The site on this CMP/dCMP-type deaminase domain-containing protein sets a binder a mixed chemical problem: it has to cover a patch of aliphatic, aromatic and sulfur-containing side chains while accommodating charges of both signs around the rim. Burying nonpolar surface is generally favorable, whereas taking water away from a polar group is costly unless that group finds a new partner. All structures and changes in binding described here come from computation, not from measurement.

Target sequence: MAYEKYMAEAFVEARNALSAGEVPVGCVFVYNEDIIARGGNEVNATKNATRHAEFICIDQVLEYCKNENLSANEVFREISVVVTVEPCIMCSAALHDLKVKEIVYGCANDRFGGKTVVDVPKVIGYSLNIIGGIRADEAMELLKDFYKGENPSAPIAKSKR

Starting sequence of the 63-residue minibinder: DDDDRRKKLLEKAVLIFIKFLKNGDDDDDEKEIEELAKEFEDEDYKEYFKEAFREVRRIRRRR

A model of the two together, with the target as the first chain:
């Protein structure tokens, strides 16, 4: 199961984000069975609400294409996006426009989800291969840990230890 | 209700993002998103839409 292997690496990035005080969302972009981009949420670090793991990976693919003298459009069409949490509406719209090969996600995004809150494929009349539920319980538990614990934006003081 | 209203506003945002990605006008579409953002009382949504448009514009320009 190739998705499980790549989801494991997405979880590494999600846990790194958690340790950095970010919402624990992690992502890898896979091109020809290689991970060519990886990252986690950087919203708090950059003070930019849209610095989601997916866009950090998009930036890395664009740089990869530039450095390798490859067509970005051709590369994105062969990318499998593997992310621990359902892409938000912005990320979903961008990934559909880039025509990525597929989107594989863990748990739902109840606030901004680009499949479960807004059915972006239905709104735009175009769909990609989208697979949810890969290690979804584990992804949800990471989100719960973030909101119970050391969330820098939470009104509750961090616990010592 | 508030959930239905929020969902419809988010759907409009998706349509604006897609229109802009295909053949939009930077100034007109940015203004449209900013007006849409005013429909939300939650500051997180307003900030989200402002930054989202910048990211979409940046991707459009690089491809």
């Amino acid at each position: 199961m190739a998705y499980e292997k790549y989801m494991a690496e997405a979880f590494v990035e999600a846990r790194n984000a958690l340790s950095a005080g970010e919402v624990p969302v992690g992502c890898v972009f896979v091109y020809n069975e290689d991970i060519i981009a990886r990252g986690g949420n950087e919203v708090n670090a950059t003070k930019n609400a849209t610095r989601h793991a997916e866009f950090i990976c998009i930036d890395q693919v664009l740089e990869y294409c530039k450095n390798e003298n490859l067509s970005a459009n051709e590369v994105f069409r062969e990318i499998s996006v593997v992310v621990t949490v359902e892409p938000c509406i912005m990320c979903s719209a961008a990934l559909h426009d880039l025509k990525v090969k597929e989107i594989v996600y863990g748990c739902a995004n109840d606030r901004f989800g680009g499949k479960t809150v807004v059915d972006v494929p239905k709104v735009i009349g175009y769909s990609l291969n989208i697979i949810g539920g890969i290690r979804a319980d584990e992804a949800m538990e990471l989100l719960k840990d973030f909101y119970k614990g050391e969330n820098p934006s939470a009104p509750i003081a961090k616990s010592k230890r | 209700d508030d959930d239905d209203r929020r969902k419809k506003l988010l759907e409009k945002a998706v349509l604006i993002f897609i229109k802009f990605l295909k053949n939009g006008d930077d100034d007109d579409d940015e203004k449209e998103i900013e007006e849409l953002a005013k429909e939300f009382e939650d500051e997180d949504y307003k900030e989200y839409f402002k930054e989202a448009f910048r990211e979409v514009r940046r991707i459009r320009r690089r491809r």

The binder faces the target with helices 1 and 3. From helix 1, L10, V14, F17 and I18 cover a nonpolar surface that includes target I89, M90, A93, V118 and I124. From helix 3, Y45 and Y48 meet target F112, and A52 rests on target M90. At the edges, binder D42 and D44 pair with target R111, while E55, R58, R62 and R63 form salt bridges among target R51, D59 and D97. Each round modifies the current lead, which at first is this starting design.

Round 1 combines I18K in helix 1 with E47F in helix 3, and the pair is predicted to be neutral, so the current lead stays. The lysine gives up isoleucine's contact with target A93, but still lies against target I124 and hydrogen bonds to its backbone. The phenylalanine settles on target A49, which the glutamate only grazed. Gains and losses may be cancelling.

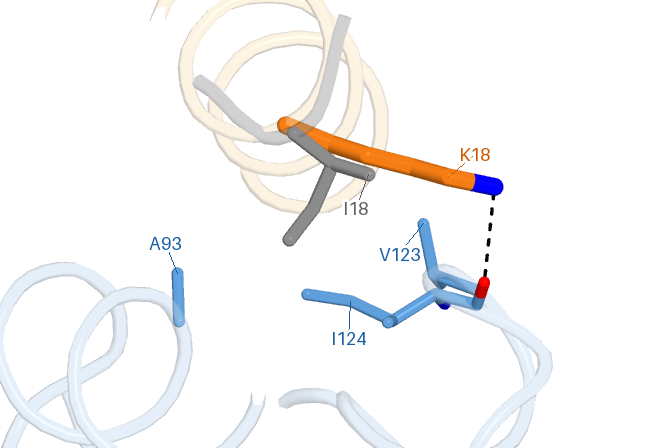
I18K beside target A93, V123 and I124, with the old side chain in gray, the new one in orange and target residues in blue. The close-ups each come from a single predicted structure, whose polar contacts are dashed; the text goes by what most predictions agree on, which may be fewer bonds.

Round 2 makes L21Q in helix 1 and Y45F in helix 3, and predicted affinity decreases. In the current lead, L21 touches target D97 and Y45 lies against target F112. The variant cannot be placed reliably on the target, so there are no new contacts to show which replacement is responsible.

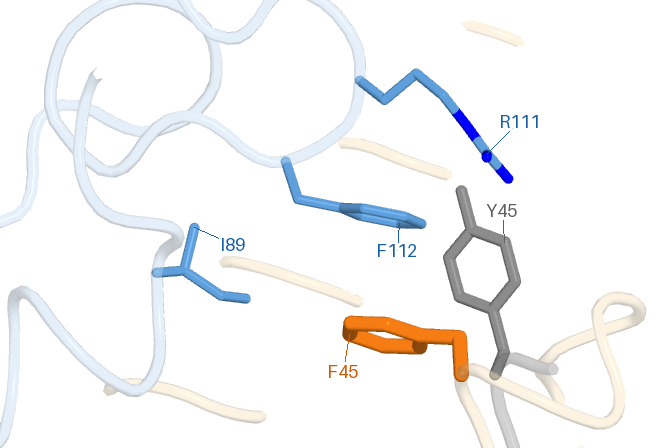
Y45F with target I89, R111 and F112.

In round 3, K7Q in helix 1 comes out ahead in the prediction and is carried forward. Lysine and glutamine alike only skim target V117 and V118, while the contact with target I89 passes from binder L10 to F49. Removing a charge beside two valines may help, but the contacts offer no clear explanation.

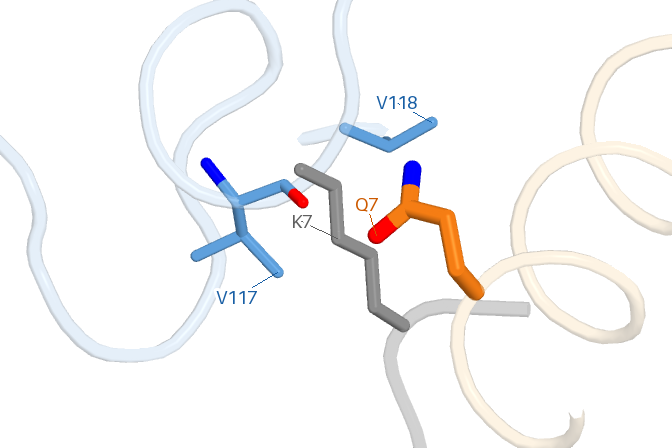
K7Q next to target V117 and V118.

Round 4 introduces L9T and L15K, both in helix 1, and predicted affinity is essentially unchanged, so neither is kept. Position 9 has no lasting contact with the target in either form. K15 leans on target V123 as the leucine did, probably because the methylene groups of lysine can supply a similar nonpolar surface.

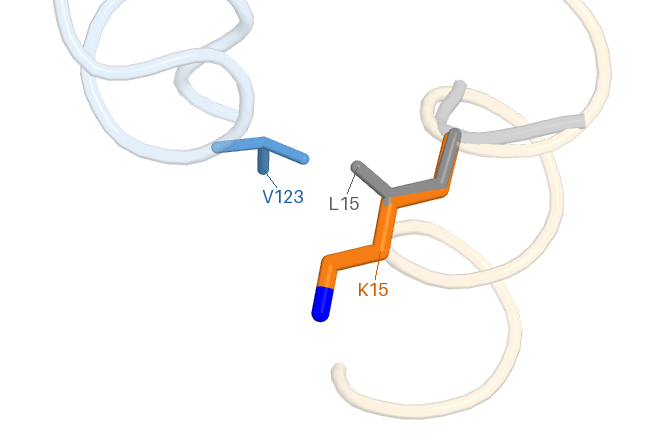
L15K alongside target V123.

With I18K in helix 1 and A52H in helix 3, the round 5 design is predicted to bind more weakly. K18 again trades target A93 for a hydrogen bond to the backbone of target I124. The new histidine keeps alanine's contact with target M90 and reaches target T50, but binder Y48 and E51 both lose hold of that threonine. The larger ring may be displacing its neighbors, although the lysine could share the blame.

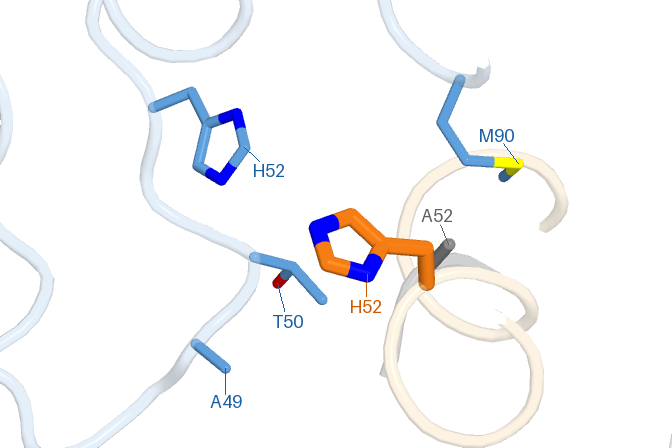
Binder A52H among target A49, T50, H52 and M90.

Round 6 tests Y48R in helix 3, which is predicted to be strongly deleterious. In the current lead, the tyrosine sits among target T50, C88 and F112 and hydrogen bonds to the backbone of target I89 and M90. No dependable bound structure emerges for the arginine variant. A plausible reading is that a pocket suited to a ring with a neutral polar tip cannot accommodate a flexible, charged side chain.

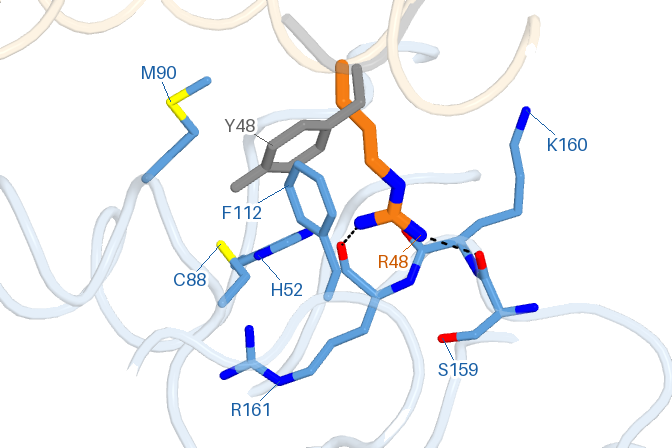
Y48R with target residues including H52, C88, M90 and F112.

Round 7 brings E47G and E51D to helix 3, and the design comes out level with the current lead, which remains in place. Glycine forfeits only a glancing contact with target A49. The aspartate preserves glutamate's packing and backbone hydrogen bond with target T50 and adds a bond to the backbone of target A49, so little appears to depend on the extra length.

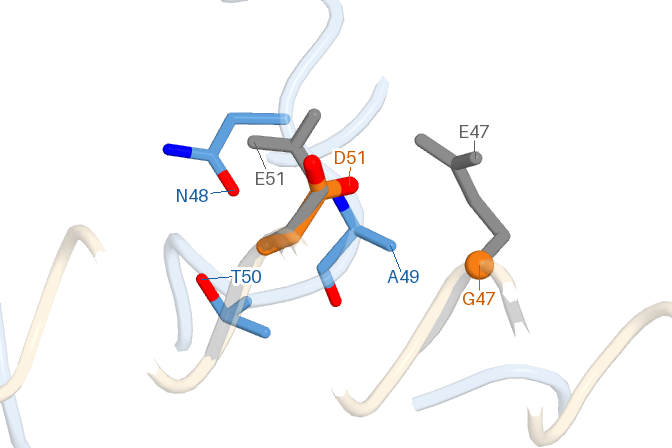
E51D and E47G near target N48, A49 and T50.

The round 8 replacements, Y45R and R62K at opposite ends of helix 3, are inferior by the score. R45 still touches target F112 but lacks tyrosine's hydrogen bond to the backbone of target R111, and binder F49 leaves target I89. K62 retains the salt bridge to target D59 while dropping arginine's contacts with target L62 and E63. Either set of losses could account for the result.

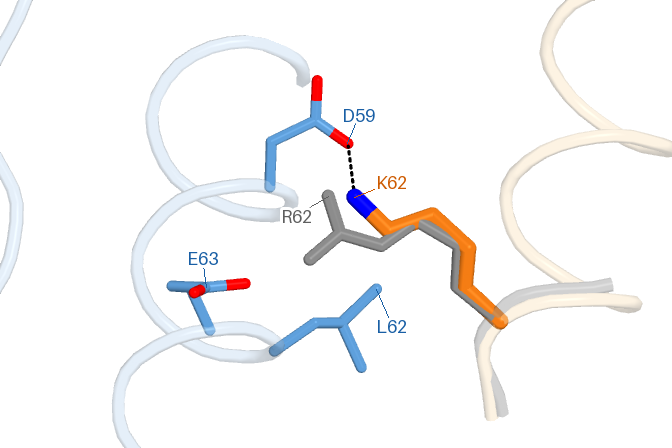
Binder R62K with target D59, L62 and E63.

In round 9, Y48F in helix 3 comes out behind in the prediction. The phenylalanine occupies much the same pocket, even adding packing against target A49 and M90, but it cannot hydrogen bond to the backbone of target I89 and M90. Because the hydroxyl is the only chemical difference, this is good evidence that those bonds contribute something that nonpolar contact does not replace.

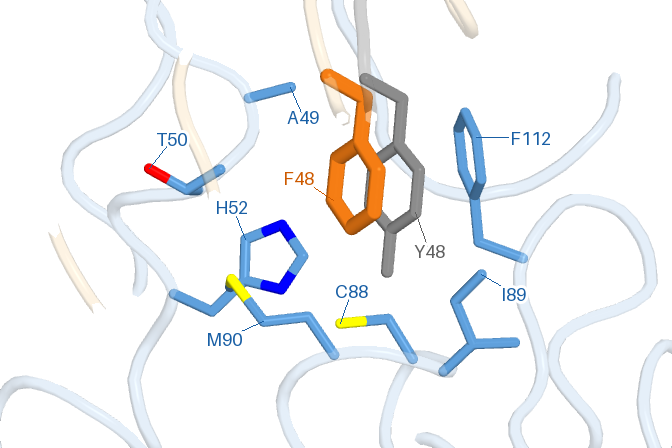
Y48F amid target T50, C88, I89, M90 and F112.

Round 10 makes E11A in helix 1, and predicted affinity decreases. Both side chains touch target V123. Elsewhere, binder Q7 gains a hydrogen bond to the backbone of target V117, and binder E51 stops packing against target T50. These small shifts leave the decline unexplained.

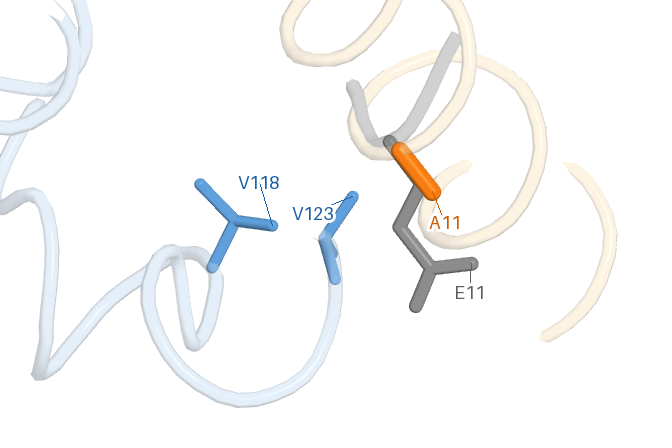
E11A beside target V118 and V123.

Round 11 pairs L10D in helix 1 with E51D in helix 3, and the design is predicted to bind far more weakly. The original residues contact target V118 and T50, respectively, but the variant's position on the target is uncertain. Since E51D was tolerated in round 7, suspicion falls on L10D, which puts a carboxylate where leucine covered a valine.

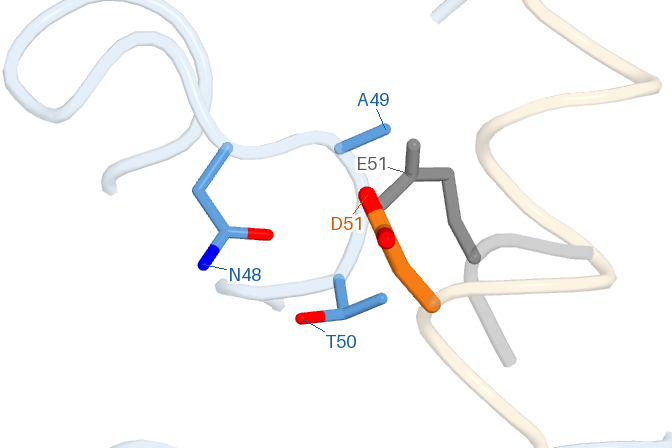
E51D with target N48, A49 and T50.

D4E and Q7R, early in helix 1, make up round 12 and are predicted to be deleterious. Position 4 forms no stable target contact before or after. Where glutamine merely brushed target V117, arginine hydrogen bonds to its backbone, and some nonpolar contacts appear elsewhere. However, binder Y45 loses its bond to target R111, F49 leaves target I89, and R62 parts from target E63. The local gain may come at the price of a poorer overall fit.

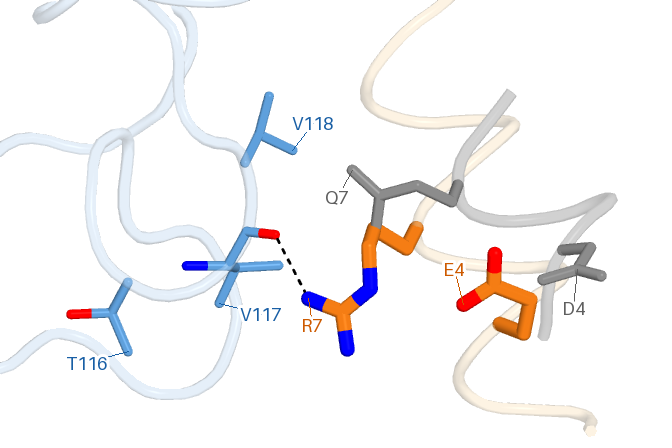
Q7R and D4E with target T116, V117 and V118.

Round 13 tries A52W in helix 3, which is inferior by the score. Alanine touches only target M90, whereas tryptophan also reaches target T50, H52, F55 and C91. As with histidine in round 5, though, binder Y48 and E51 are separated from target T50. The repeated pattern suggests that bulk here disturbs neighboring interactions worth more than the new ones.

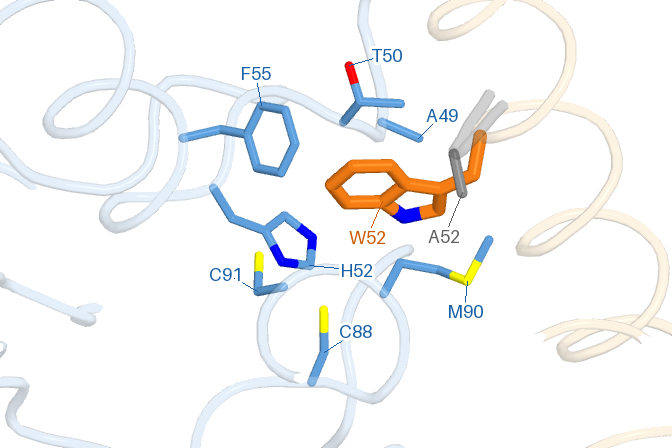
Binder A52W among target T50, H52, F55, M90 and C91.

In round 14, R6E in helix 1 accompanies Y45F in helix 3, and predicted affinity decreases sharply. The glutamate loses arginine's marginal contact with target V117. F45 stays on target F112 but has no hydroxyl for the backbone of target R111, and the binder also loses F49's contact with target I89 and E51's bond to target T50. The missing hydroxyl is a candidate cause, but so is the charge reversal at position 6.

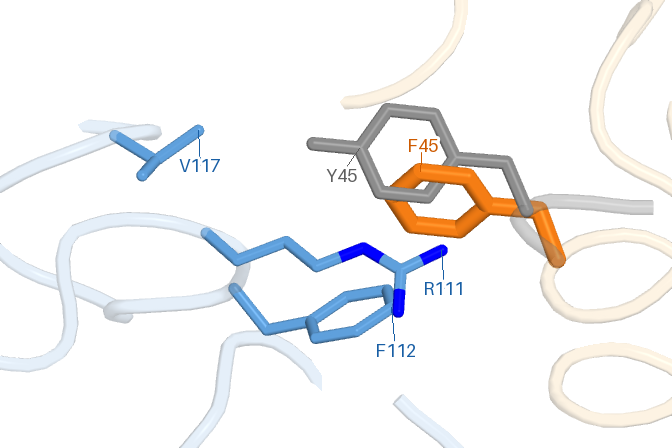
Y45F next to target R111, F112 and V117.

Round 15, with F17Y in helix 1 and E55Y in helix 3, comes out far behind in the prediction. Either ring at position 17 rests on target M90. Y55 gives up glutamate's salt bridge to target R51 and hydrogen bond to target N48, bonding instead to target D59 and the backbone of target F55. Binder R58 meanwhile loses its own salt bridge to D59. Disruption of these charge pairs is a likely cost, though F17Y may also contribute.

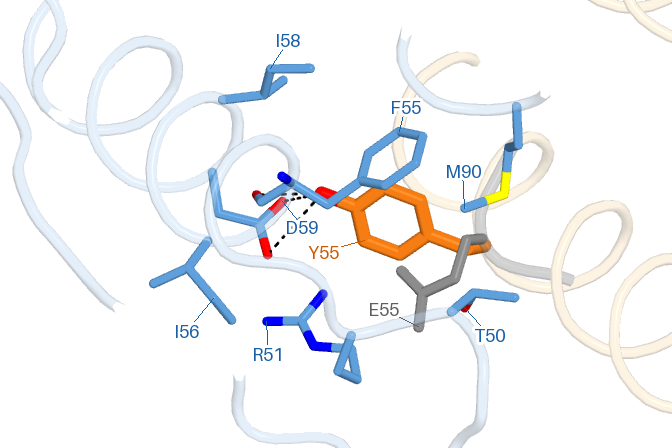
Binder E55Y with target T50, R51, F55, D59 and M90.

Round 16 changes adjacent residues in helix 3 with D44Y and Y45L, and the result is far inferior by the score. Both new side chains touch target F112, and Y44 also reaches target A49. Target R111, however, loses its salt bridges to binder D42 and D44 as well as the backbone hydrogen bond from Y45. Nonpolar contact appears to be a poor substitute for this polar cluster.

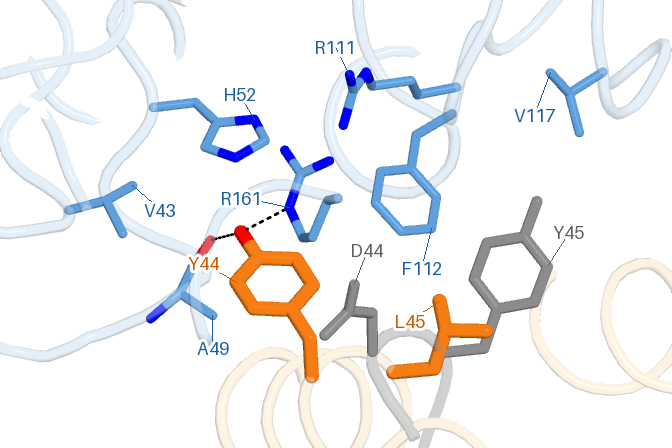
D44Y and Y45L with target residues including A49, R111 and F112.

With V56L and R62K in helix 3, the round 17 design is predicted to bind far more tightly and becomes the current lead. Valine scarcely reached target M90, whereas leucine, one carbon larger, lies against target F55, M90 and A94. Binder L21 and I59 also pick up target A93 and L62, respectively, although E51 lets go of target T50. K62 keeps only the salt bridge to target D59, as in round 8. Better filling of the nonpolar patch by L56 is therefore the likelier source of the gain, but neither replacement is tested alone.

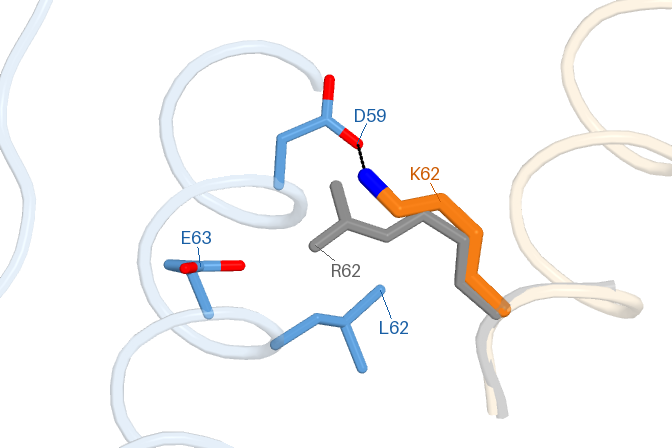
Binder R62K alongside target D59, L62 and E63.

Round 18 places L21K in helix 1 and A52K in helix 3, a combination predicted to be severely deleterious. In the current lead, L21 touches target A93 and D97, and A52 sits on target M90. The variant yields no trustworthy arrangement to inspect. A long, charged side chain at position 52 would plausibly add a desolvation cost to the crowding inferred earlier, but the part played by L21K is unknown.

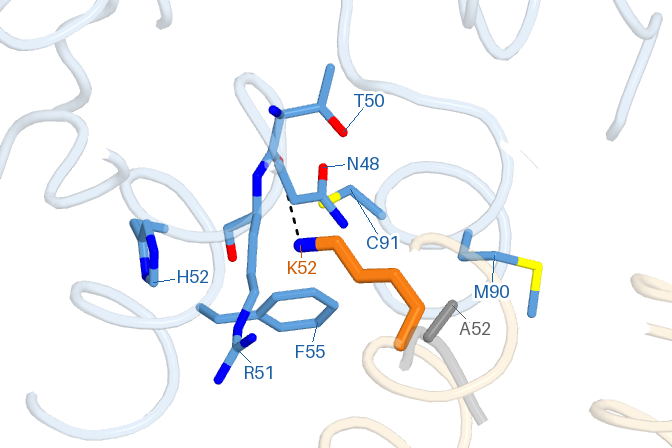
Binder A52K among target T50, R51, H52, F55 and M90.

Round 19 makes I18M in helix 1 and I59L in helix 3, and predicted affinity increases, so both are kept. Methionine retains isoleucine's contacts with target A93 and I124 and extends to target D97. L59 stays on target F55 but no longer touches target I58 or L62, while binder E55 gains packing against target R51. Both replacements remove a beta-branched residue, which generally favors a helix, but the contacts do not settle which one helps.

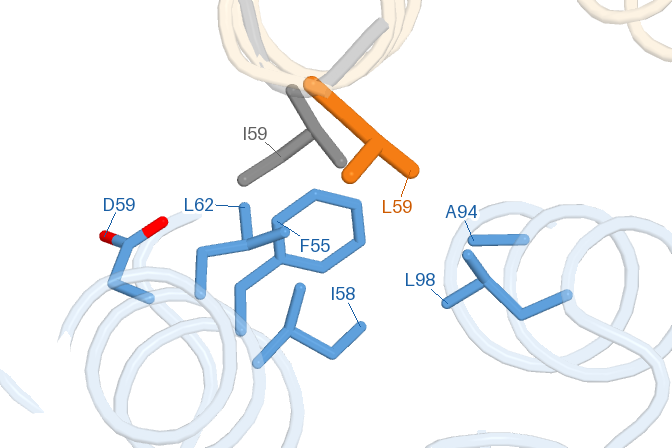
Binder I59L with target F55, I58, L62, A94 and L98.

The best design overall is that of round 19. It carries K7Q, I18M, V56L, I59L and R62K, and is predicted to bind far more tightly than the starting design.

Final sequence: DDDDRRQKLLEKAVLIFMKFLKNGDDDDDEKEIEELAKEFEDEDYKEYFKEAFRELRRLRRKR

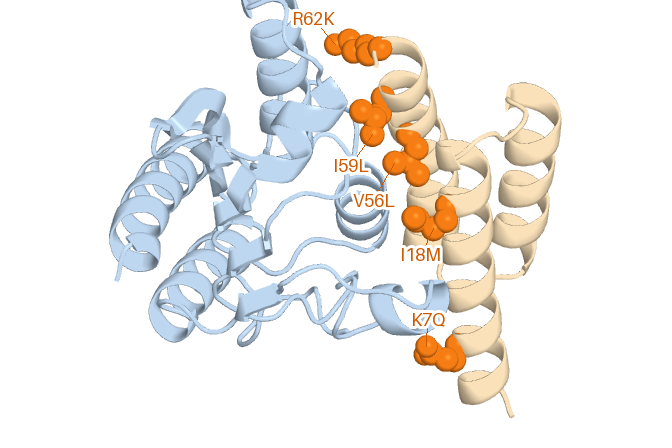
The whole final complex, with the target in pale blue, the binder in pale orange and side chains that differ from the start as orange spheres.

The predictions favor a binder with a well-fitted nonpolar center. Binder L10, V14, F17, M18 and F49 cover the surface running from target I89 and M90 to V118 and I124, while leucines at 56 and 59 meet target F55. Position 48 is best served by tyrosine, with its ring in the pocket and its hydroxyl bonded to the target backbone, and position 52 by a side chain as small as alanine. Tyrosine also appears preferable at 45, although it was only ever replaced alongside another residue. Glutamine is favored over lysine or arginine at 7, and glutamate over alanine at 11, for less evident reasons.

At the rim, the favored designs keep complementary charges: binder acids at 42 and 44 for target R111, an acid at 55 for target R51, and basic residues at 58, 62 and 63 for target D59 and D97. Binder positions 9, 15, 47 and 51 seem to allow some variation. The predictions argue against charge at 48 and probably at 10, bulk at 52, and exchanging salt bridges or backbone hydrogen bonds for extra nonpolar contact.